Fitting a nanobody to a bacterial response regulator

How does a protein grip a surface that is partly oily and partly charged? Our site, on a response regulator transcription factor from Bacillaceae, mixes methionine, leucine and aromatic rings with glutamates, lysines and exposed backbone. A binder has to cover the nonpolar groups while offering a partner to any polar group that it takes away from water.

The target sequence is: MNSCLSLSRKGEKVENASELHLTERESMILGLLAEGYDNKKIGSYLFLSEHTVRDYVSSLMTKLKAKNRTQVVASAFRLGLLN

The starting nanobody is: EVQLVESGGGLVQPGGSLRLSCAASGFTFSDYNMYWVRQAPGKGLEWVATIFTVRNMIFYVDSVKGRFTISRDNAKKSLYLQMNSLRAEDTAVYYCARRREGAGSDSYDMEYGLYRGQGTLVTVSS

Predicted structure:
């Protein structure tokens, strides 16, 4: 069973991942970022413009306190948001 | 041309199971991410599940996680949706879908952005 996200799991990550609440769309974008897709391809797969994907990536950077999209992916793995 | 033909729908009681199938033709099936979407009576299209060509990445809408399983058989050019623990809220016409290339730039409109078949009706009712 592969659940995309659980941000309120059993205590041990709550303080470090505090109040992280990824929507289904954000989780899909995060998974595609982890596969190395650019924003244009991500948008093609999700029915979104490149601009809209860029906005989601910026939101992920803010939520995960990442300086760039590579750090988004790294932080997501550290926080248990990606398998 | 692109053809998608869904089958396997029917009437089932809450808690029951159905397996939907989709036969694809007119394109290189293994090259495309595939989708299940559904439309409940009087509602718009709702995304249900996606299976990507890359690394077998699979995503589900939260309301079906743990109950539905998407799968594909590239040799048979077929897409499947195993639906377990069905609920009345799952009642809908289910469509197998593929992304249209070159669809409108900022469209969130799945009706414009998808090739889809005629659908197969799933009714979950006592």
């Amino acid at each position: 069973m592969n659940s995309c996200l659980s941000l309120s799991r059993k205590g041990e990550k709550v303080e470090n991942a505090s109040e992280l609440h990824l929507t289904e769309r954000e989780s899909m974008i995060l998974g595609l970022l982890a596969e190395g897709y650019d924003n244009k391809k991500i948008g093609s797969y999700l029915f979104l413009s490149e601009h809209t994907v860029r906005d989601y990536v910026s939101s992920l950077m803010t939520k995960l306190k990442a300086k760039n999209r590579t750090q988004v992916v790294a932080s997501a793995f550290r926080l248990g948001l990606l398998n | 041309e692109v053809q998608l033909v869904e089958s396997g729908g029917g009437l089932v009681q809450p808690g029951g199971s159905l397996r939907l199938s989709c036969a694809a033709s007119g394109f290189t099936f293994s090259d495309y991410n595939m989708y299940w979407v559904r439309q409940a009576p009087g509602k718009g299209l709702e995304w249900v599940a996606t299976i990507f060509t890359v690394r077998n990445m699979i995503f589900y809408v939260d309301s079906v996680k743990g109950r539905f399983t998407i799968s594909r058989d590239n040799a048979k050019k077929s897409l499947y949706l195993q639906m377990n623990s069905l609920r009345a809220e799952d009642t809908a016409v289910y469509y197998c879908a593929r992304r249209r290339e070159g669809a409108g730039s900022d469209s969130y409109d799945m009706e414009y952005g998808l090739y889809r078949g005629q659908g197969t009706l799933v009714t979950v009712s006592s």

All structures and binding effects here are model predictions, and experiments might show something different. Residues are numbered sequentially along each chain, without an antibody numbering scheme. Each mutant is made from, and compared with, the best design so far, which we call the parent sequence.

Binder R99, in CDR3, hydrogen-bonds to the backbone of target S44 and rests against target F47. If the binder carried R99→Y, would its binding to the target get stronger?

Prediction: No, it would weaken instead. The mutant cannot be placed reliably on the target. A stiff ring may be unable to present its hydroxyl where arginine reaches the backbone.

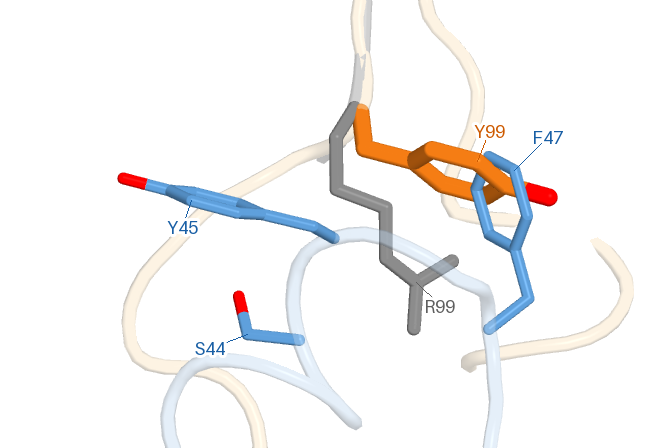
R99→Y is laid onto the parent's pose near target S44, Y45 and F47, with the old side chain gray, the new one orange and the target's residues blue. The close-ups each come from a single predicted structure, whose polar contacts are dashed; some don't hold up in repeat predictions, and the text doesn't count them.

Phenylalanine offers the same target residues, S44 and F47, a ring with no hydroxyl. Is binding gained or reduced with R99→F?

Prediction: Reduced. Again the modelled complex is uncertain. This side chain cannot donate a hydrogen bond, which plausibly contributes, and the parent sequence stands.

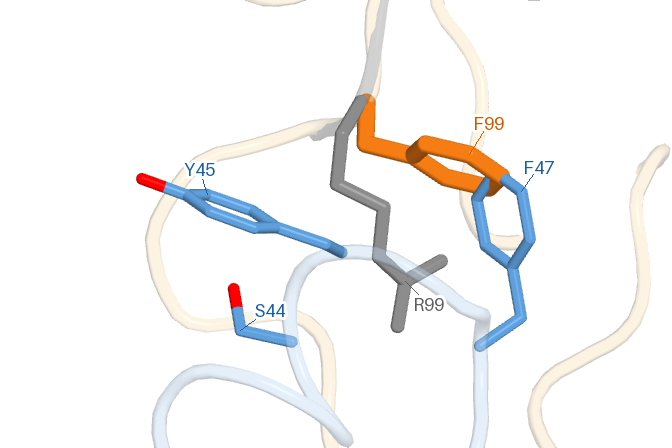
R99→F is laid onto the parent's pose beside target S44, Y45 and F47.

In CDR2, binder F52 lies against target L32 and Y45. Is binding to the target worse or better with F52→W?

Prediction: Worse. No trustworthy arrangement emerges, so we can only suspect that the double ring is too bulky for this space.

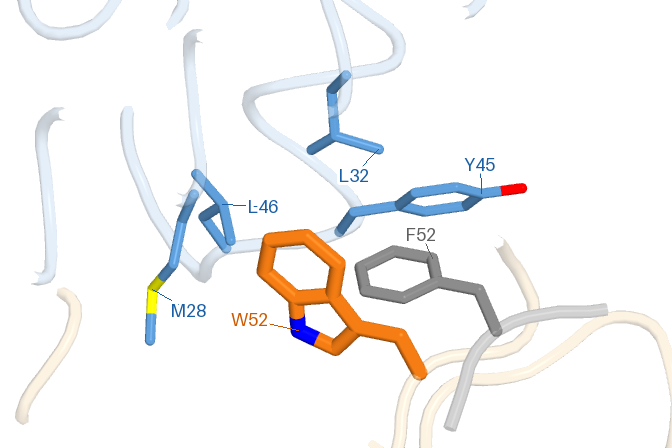
F52→W is shown with target M28, L32, Y45 and L46.

Histidine would bring a smaller ring to target L32 and Y45. If F52→H were made, would binding suffer?

Prediction: Yes, it would suffer. The new contacts cannot be read with confidence, but a polar ring is probably a poor companion for leucine. We keep F52.

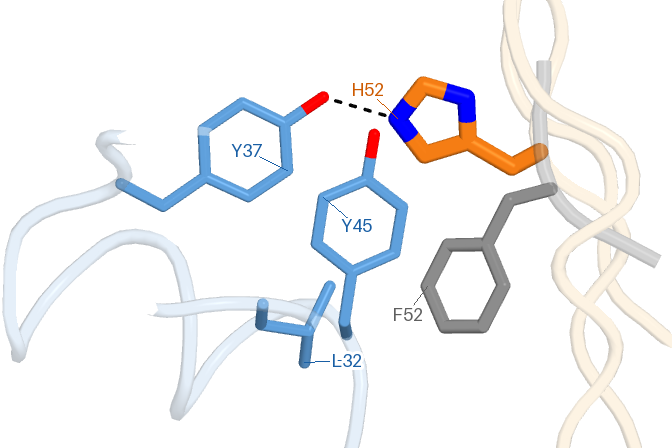
F52→H is shown with target L32, Y37 and Y45.

Return to binder R99, with its bond to the target's S44 backbone and its contact with F47. Would R99→K make binding stronger?

Prediction: Yes, it would get stronger. The binder shifts, and lysine keeps the hydrogen bond while lying along target S44, Y45 and F47. Its compact charged tip may fit more easily than arginine's broad one. K99 enters the parent sequence.

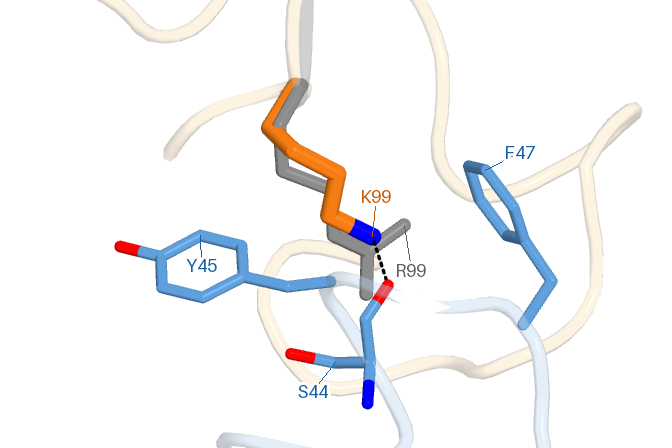
R99→K is shown with target S44, Y45 and F47, the old binder laid onto the new pose.

Binder M110, also in CDR3, touches target F47. Is binding gained or reduced with M110→F?

Prediction: Reduced. The ring still meets target F47, but the binder moves. Binder N33 gains contact with target Y45, while binder F59 leaves target E24 and binder K99 loses its backbone hydrogen bond. Making room for a rigid ring seems to cost interactions elsewhere.

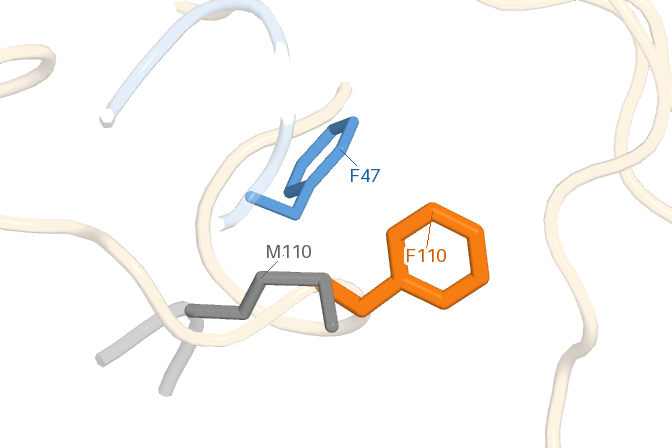
M110→F is shown beside target F47.

Now take two mutations together. Binder K99 holds the target's S44 backbone and touches Y45 and F47, while binder Y108 covers target F47, L48 and S49. Is binding worse or better with K99→S and Y108→K?

Prediction: Worse. S99 touches only target Y45, without the hydrogen bond, and K108 just grazes target K40. In the shifted complex, binder M110 leaves target F47. New hydrogen bonds run from the backbone of binder G102 to target Y45, and from that of binder A103 to target Y37 and K41, but apparently do not compensate. We cannot assign the loss to either mutation alone.

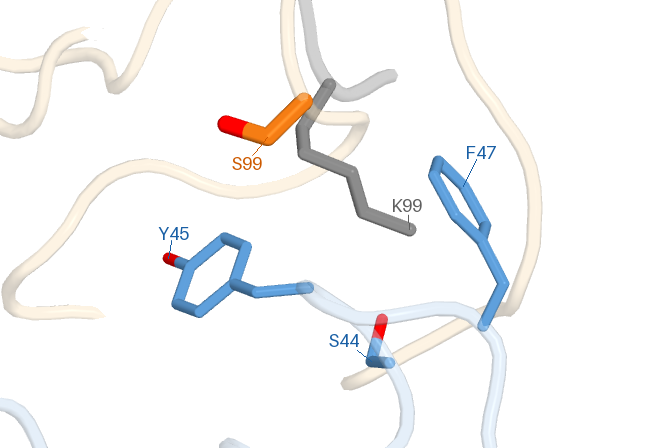
K99→S is shown with target S44, Y45 and F47.

Binder Y32, in CDR1, makes no lasting contact with the target. If Y32→E were made, would binding suffer?

Prediction: No, it would hold steady. Glutamate finds no steady partner either, which probably explains the tolerance. Elsewhere, binder M57 gains contact with target L32 and binder K99 loses target F47. The parent sequence keeps Y32.

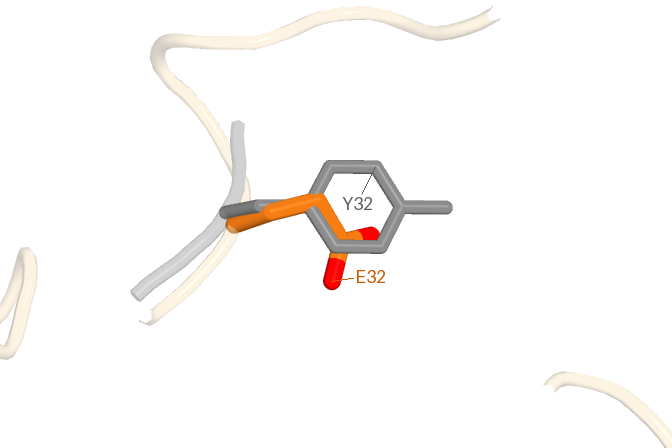
Y32→E is shown with no target residue close enough to draw.

Binder L114 is another CDR3 residue leaning on target F47. If the binder carried L114→V, would binding get stronger?

Prediction: No, it would stay about the same. Valine still reaches target F47, although binder R55 loses its contact with target F77. A shorter branched hydrocarbon appears sufficient, but with no advantage to it, L114 stays.

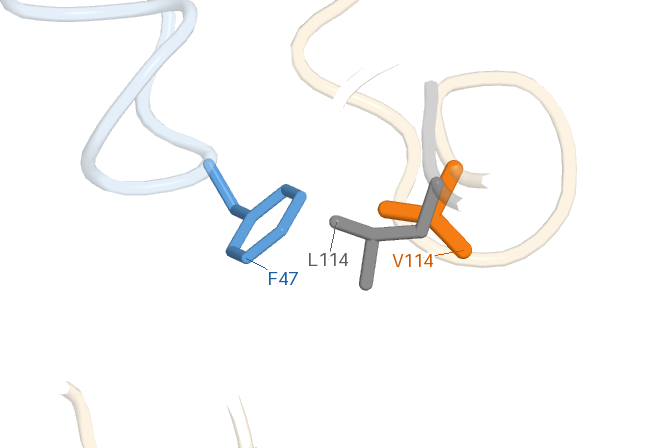
L114→V is shown beside target F47.

Consider binder Y108 alone, spread over the target's F47, L48 and S49. Is binding gained or reduced with Y108→S?

Prediction: Reduced. Serine makes no persistent contact, and the binder changes position. It is probably too short to replace a broad ring lying across this loop.

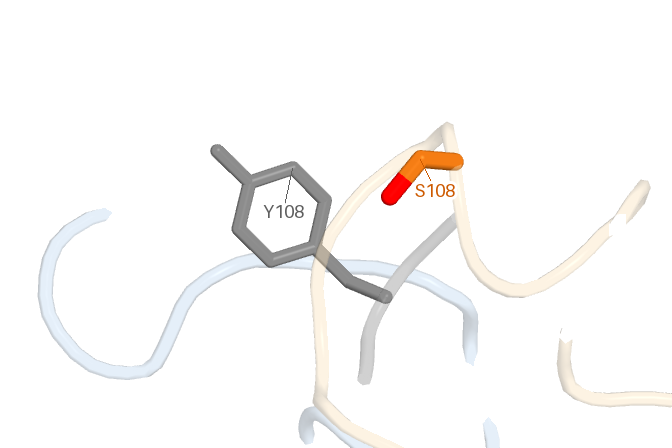
Y108→S is shown with the old binder laid onto the new pose and no target residue close enough to draw.

Back in CDR2, binder V54 sits against target E35. Is binding worse or better with V54→Y?

Prediction: Far worse. The mutant has no dependable placement on the target. Crowding is a reasonable guess, since tyrosine needs much more room beside the target helix than valine does.

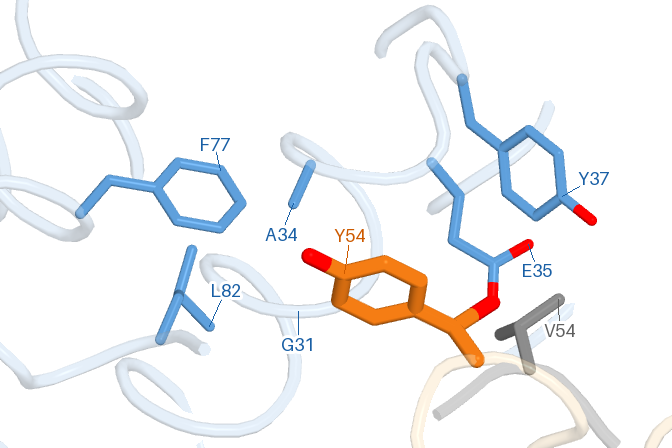
V54→Y is shown among target G31, A34, E35, Y37, F77 and L82.

Its neighbour, binder R55, forms a salt bridge with target E35, touches target F77 and hydrogen-bonds to the backbone of target N83. If R55→M were made, would binding suffer?

Prediction: Yes, and severely. The structure is too uncertain to describe. Methionine is long and flexible but can supply neither the salt bridge nor that hydrogen bond, suggesting that arginine's charged end is what matters.

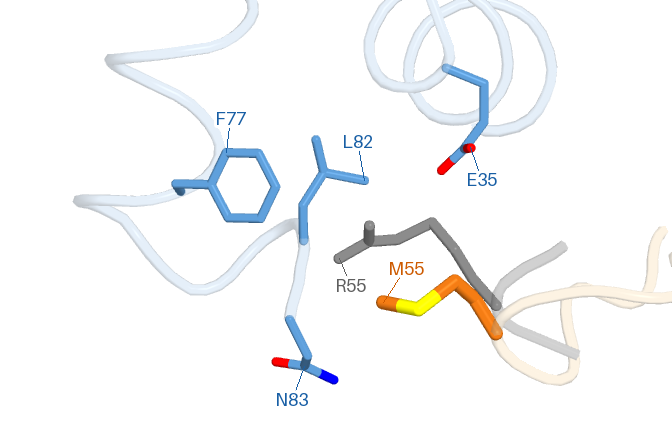
R55→M is laid onto the parent's pose near target E35, F77, L82 and N83.

In the current parent sequence, binder F52 rests on target L32. Would binding get stronger with F52→V?

Prediction: No, it would weaken. Valine touches target Y45 instead. Binder W47 and M57 gain contacts with target F47 and L32 respectively, and binder T50 replaces binder Y35 in bonding to the target's Y45 backbone. Meanwhile binder V54 loses target E35, and binder R55 loses target F77. This rearrangement seems not to make up for the missing ring.

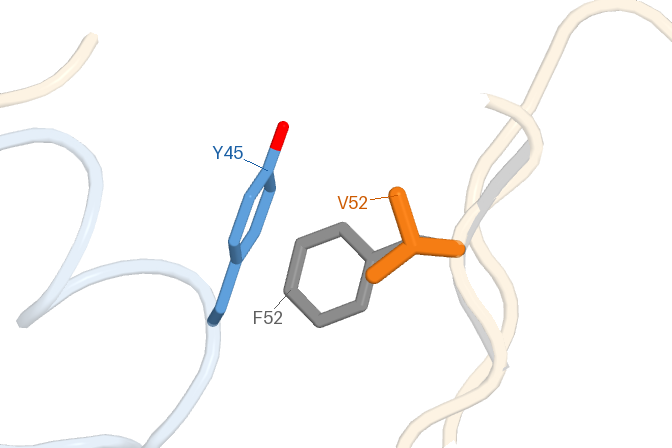
F52→V is shown beside target Y45, the old binder laid onto the new pose.

Binder K99 brings a positive charge to the target's S44 backbone and a long chain to its Y45 and F47. Is binding gained or reduced with the shorter, neutral K99→N?

Prediction: Neither; it is about unchanged. The binder shifts, and asparagine keeps the hydrogen bond and the contact with target Y45. Binder R55 trades target F77 for G31, and binder M57 gains target L32. Charge therefore appears dispensable at position 99, though the parent sequence retains lysine.

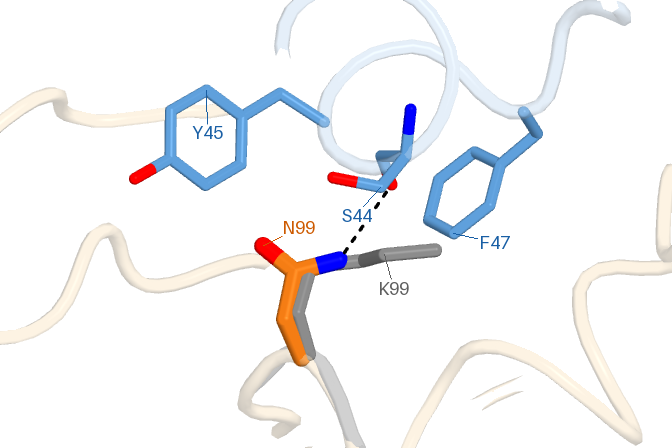
K99→N is shown with target S44, Y45 and F47, the old binder laid onto the new pose.

Look again at binder L114, against target F47. Is binding worse or better with L114→G?

Prediction: Far worse, and no reliable complex emerges. Since valine is tolerated, the position probably needs some hydrocarbon against that ring. Glycine offers none and may also loosen CDR3.

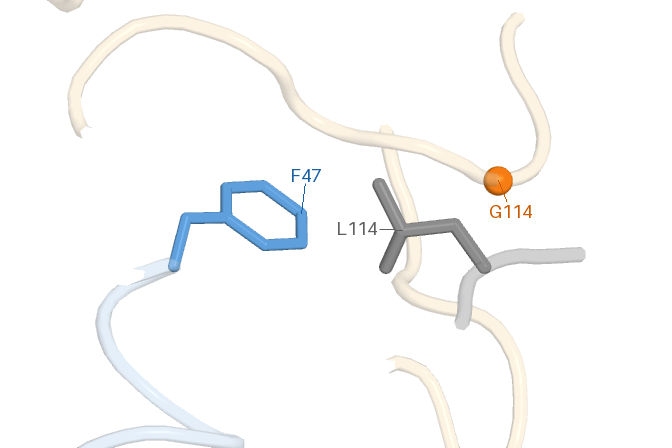
L114→G is shown beside target F47.

Binder N33, in CDR1, only brushes target Y45, while binder F59, in CDR2, lies on target E24, S27 and M28. If N33→V and F59→M were made together, would binding suffer?

Prediction: No, it would actually improve. V33 settles against target Y45, and M59 against target R25 and M28. Binder F52 and M57 gain contact with target M28, and binder W47 moves from there to target F47. Binder R55 loses target F77, and binder K99 loses target F47. This mutant alone cannot tell us which mutation helps, and both enter the parent sequence.

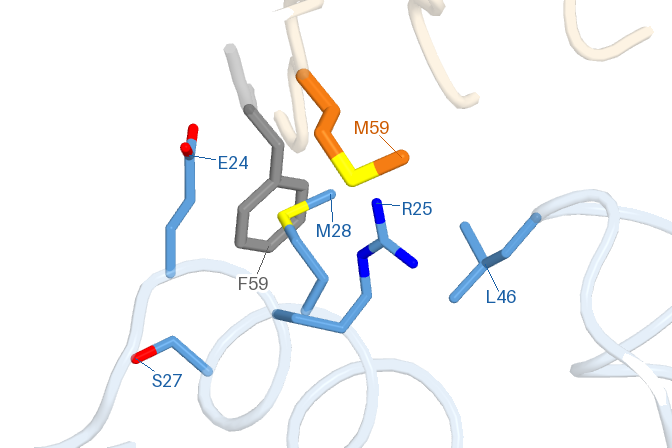
F59→M is shown with target E24, R25, S27, M28 and L46.

Binder V33 now presses on target Y45. If the binder carried V33→N, restoring asparagine while keeping M59, would binding get stronger?

Prediction: Yes, it would. N33 hardly reaches target Y45, and binder F52 loses contact with that residue, so the contacts do not explain the gain. We can, however, now credit the preceding improvement to F59→M, perhaps because a flexible chain follows the target helix better than a ring. The parent sequence takes N33 and keeps M59.

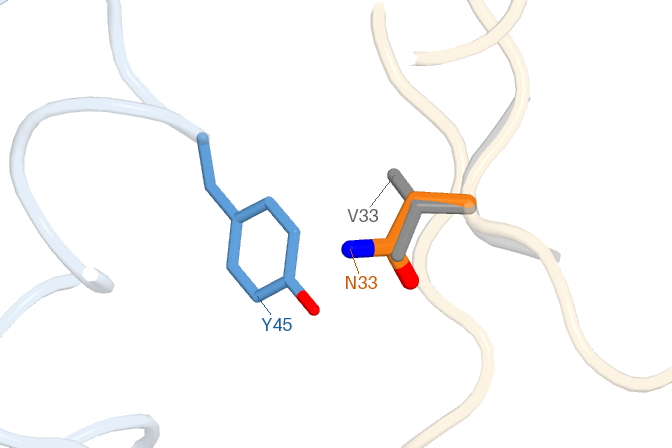
V33→N is shown beside target Y45.

In this parent sequence, binder F52 contacts target L32 and L46. Is binding gained or reduced with F52→L?

Prediction: Greatly reduced. Leucine touches target M28, L32 and Y45, and binder V54 gains target L32 and Y37. Binder D62 even escapes the like charge of target E24, although binder K99 loses target Y45. These contacts do not account for so large a drop. With tryptophan, histidine and valine also disfavored, we may infer a preference for a flat, nonpolar ring of phenylalanine's size.

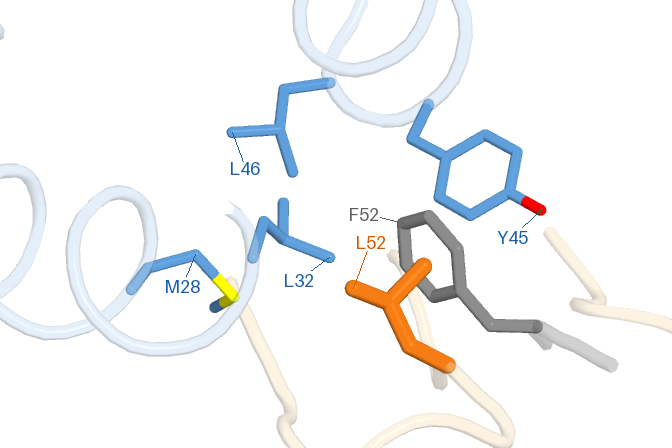
F52→L is shown with target M28, L32, Y45 and L46.

Binder K99 now lies along target S44 and Y45, still bonded to the S44 backbone. Is binding worse or better with K99→Q?

Prediction: Worse. Glutamine preserves those contacts, so the cause may lie elsewhere. Binder R55 loses its hydrogen bond to target N83, binder M59 leaves target R25, and binder D106 leaves target K40. Keeping the local hydrogen bond is evidently no guarantee, and K99 stays.

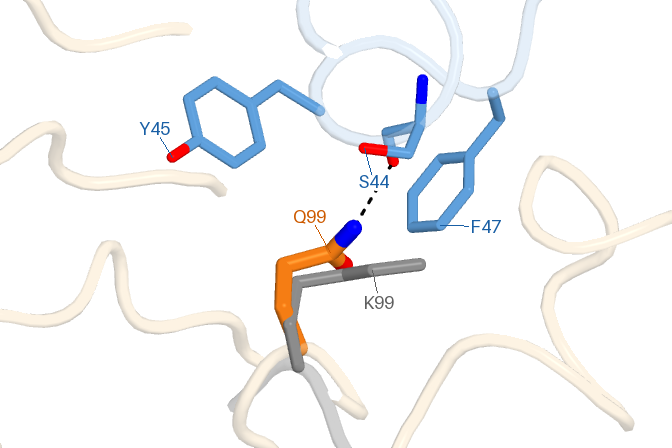
K99→Q is shown with target S44, Y45 and F47.

The best design of the series differs from the start by F59→M and R99→K. It is predicted to bind far better than the starting nanobody, with moderate confidence in the modelled interface.

Its sequence is: EVQLVESGGGLVQPGGSLRLSCAASGFTFSDYNMYWVRQAPGKGLEWVATIFTVRNMIMYVDSVKGRFTISRDNAKKSLYLQMNSLRAEDTAVYYCARKREGAGSDSYDMEYGLYRGQGTLVTVSS

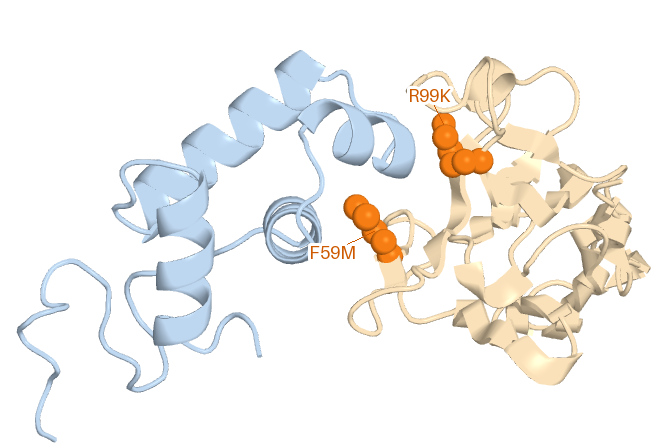
The whole final complex is shown with the target pale blue, the binder pale orange and the side chains changed by F59→M and R99→K as orange spheres.

So what does this target want? Around its F47, the predictions favor a nonpolar collar made of binder Y35, W47, Y108, M110 and L114, with Y35 also bonding to the target's Y45 backbone. They prefer a broad ring at binder position 108, flexible methionine at 110, and leucine or valine at 114. Along the target helix bearing M28 and L32, they favor binder F52, compact V54 and flexible M59, with M57 adding contact.

Two polar anchors complete the modelled interface. Binder R55 pairs with target E35 and the N83 backbone, and binder position 99 donates a hydrogen bond to the target's S44 backbone, where lysine or asparagine fares better than arginine or glutamine. The predictions argue against aromatic rings at binder positions 54, 99 and 110, against cutting 108 or 114 down to a stub, against removing the charged group at 55, and against every replacement tried for F52.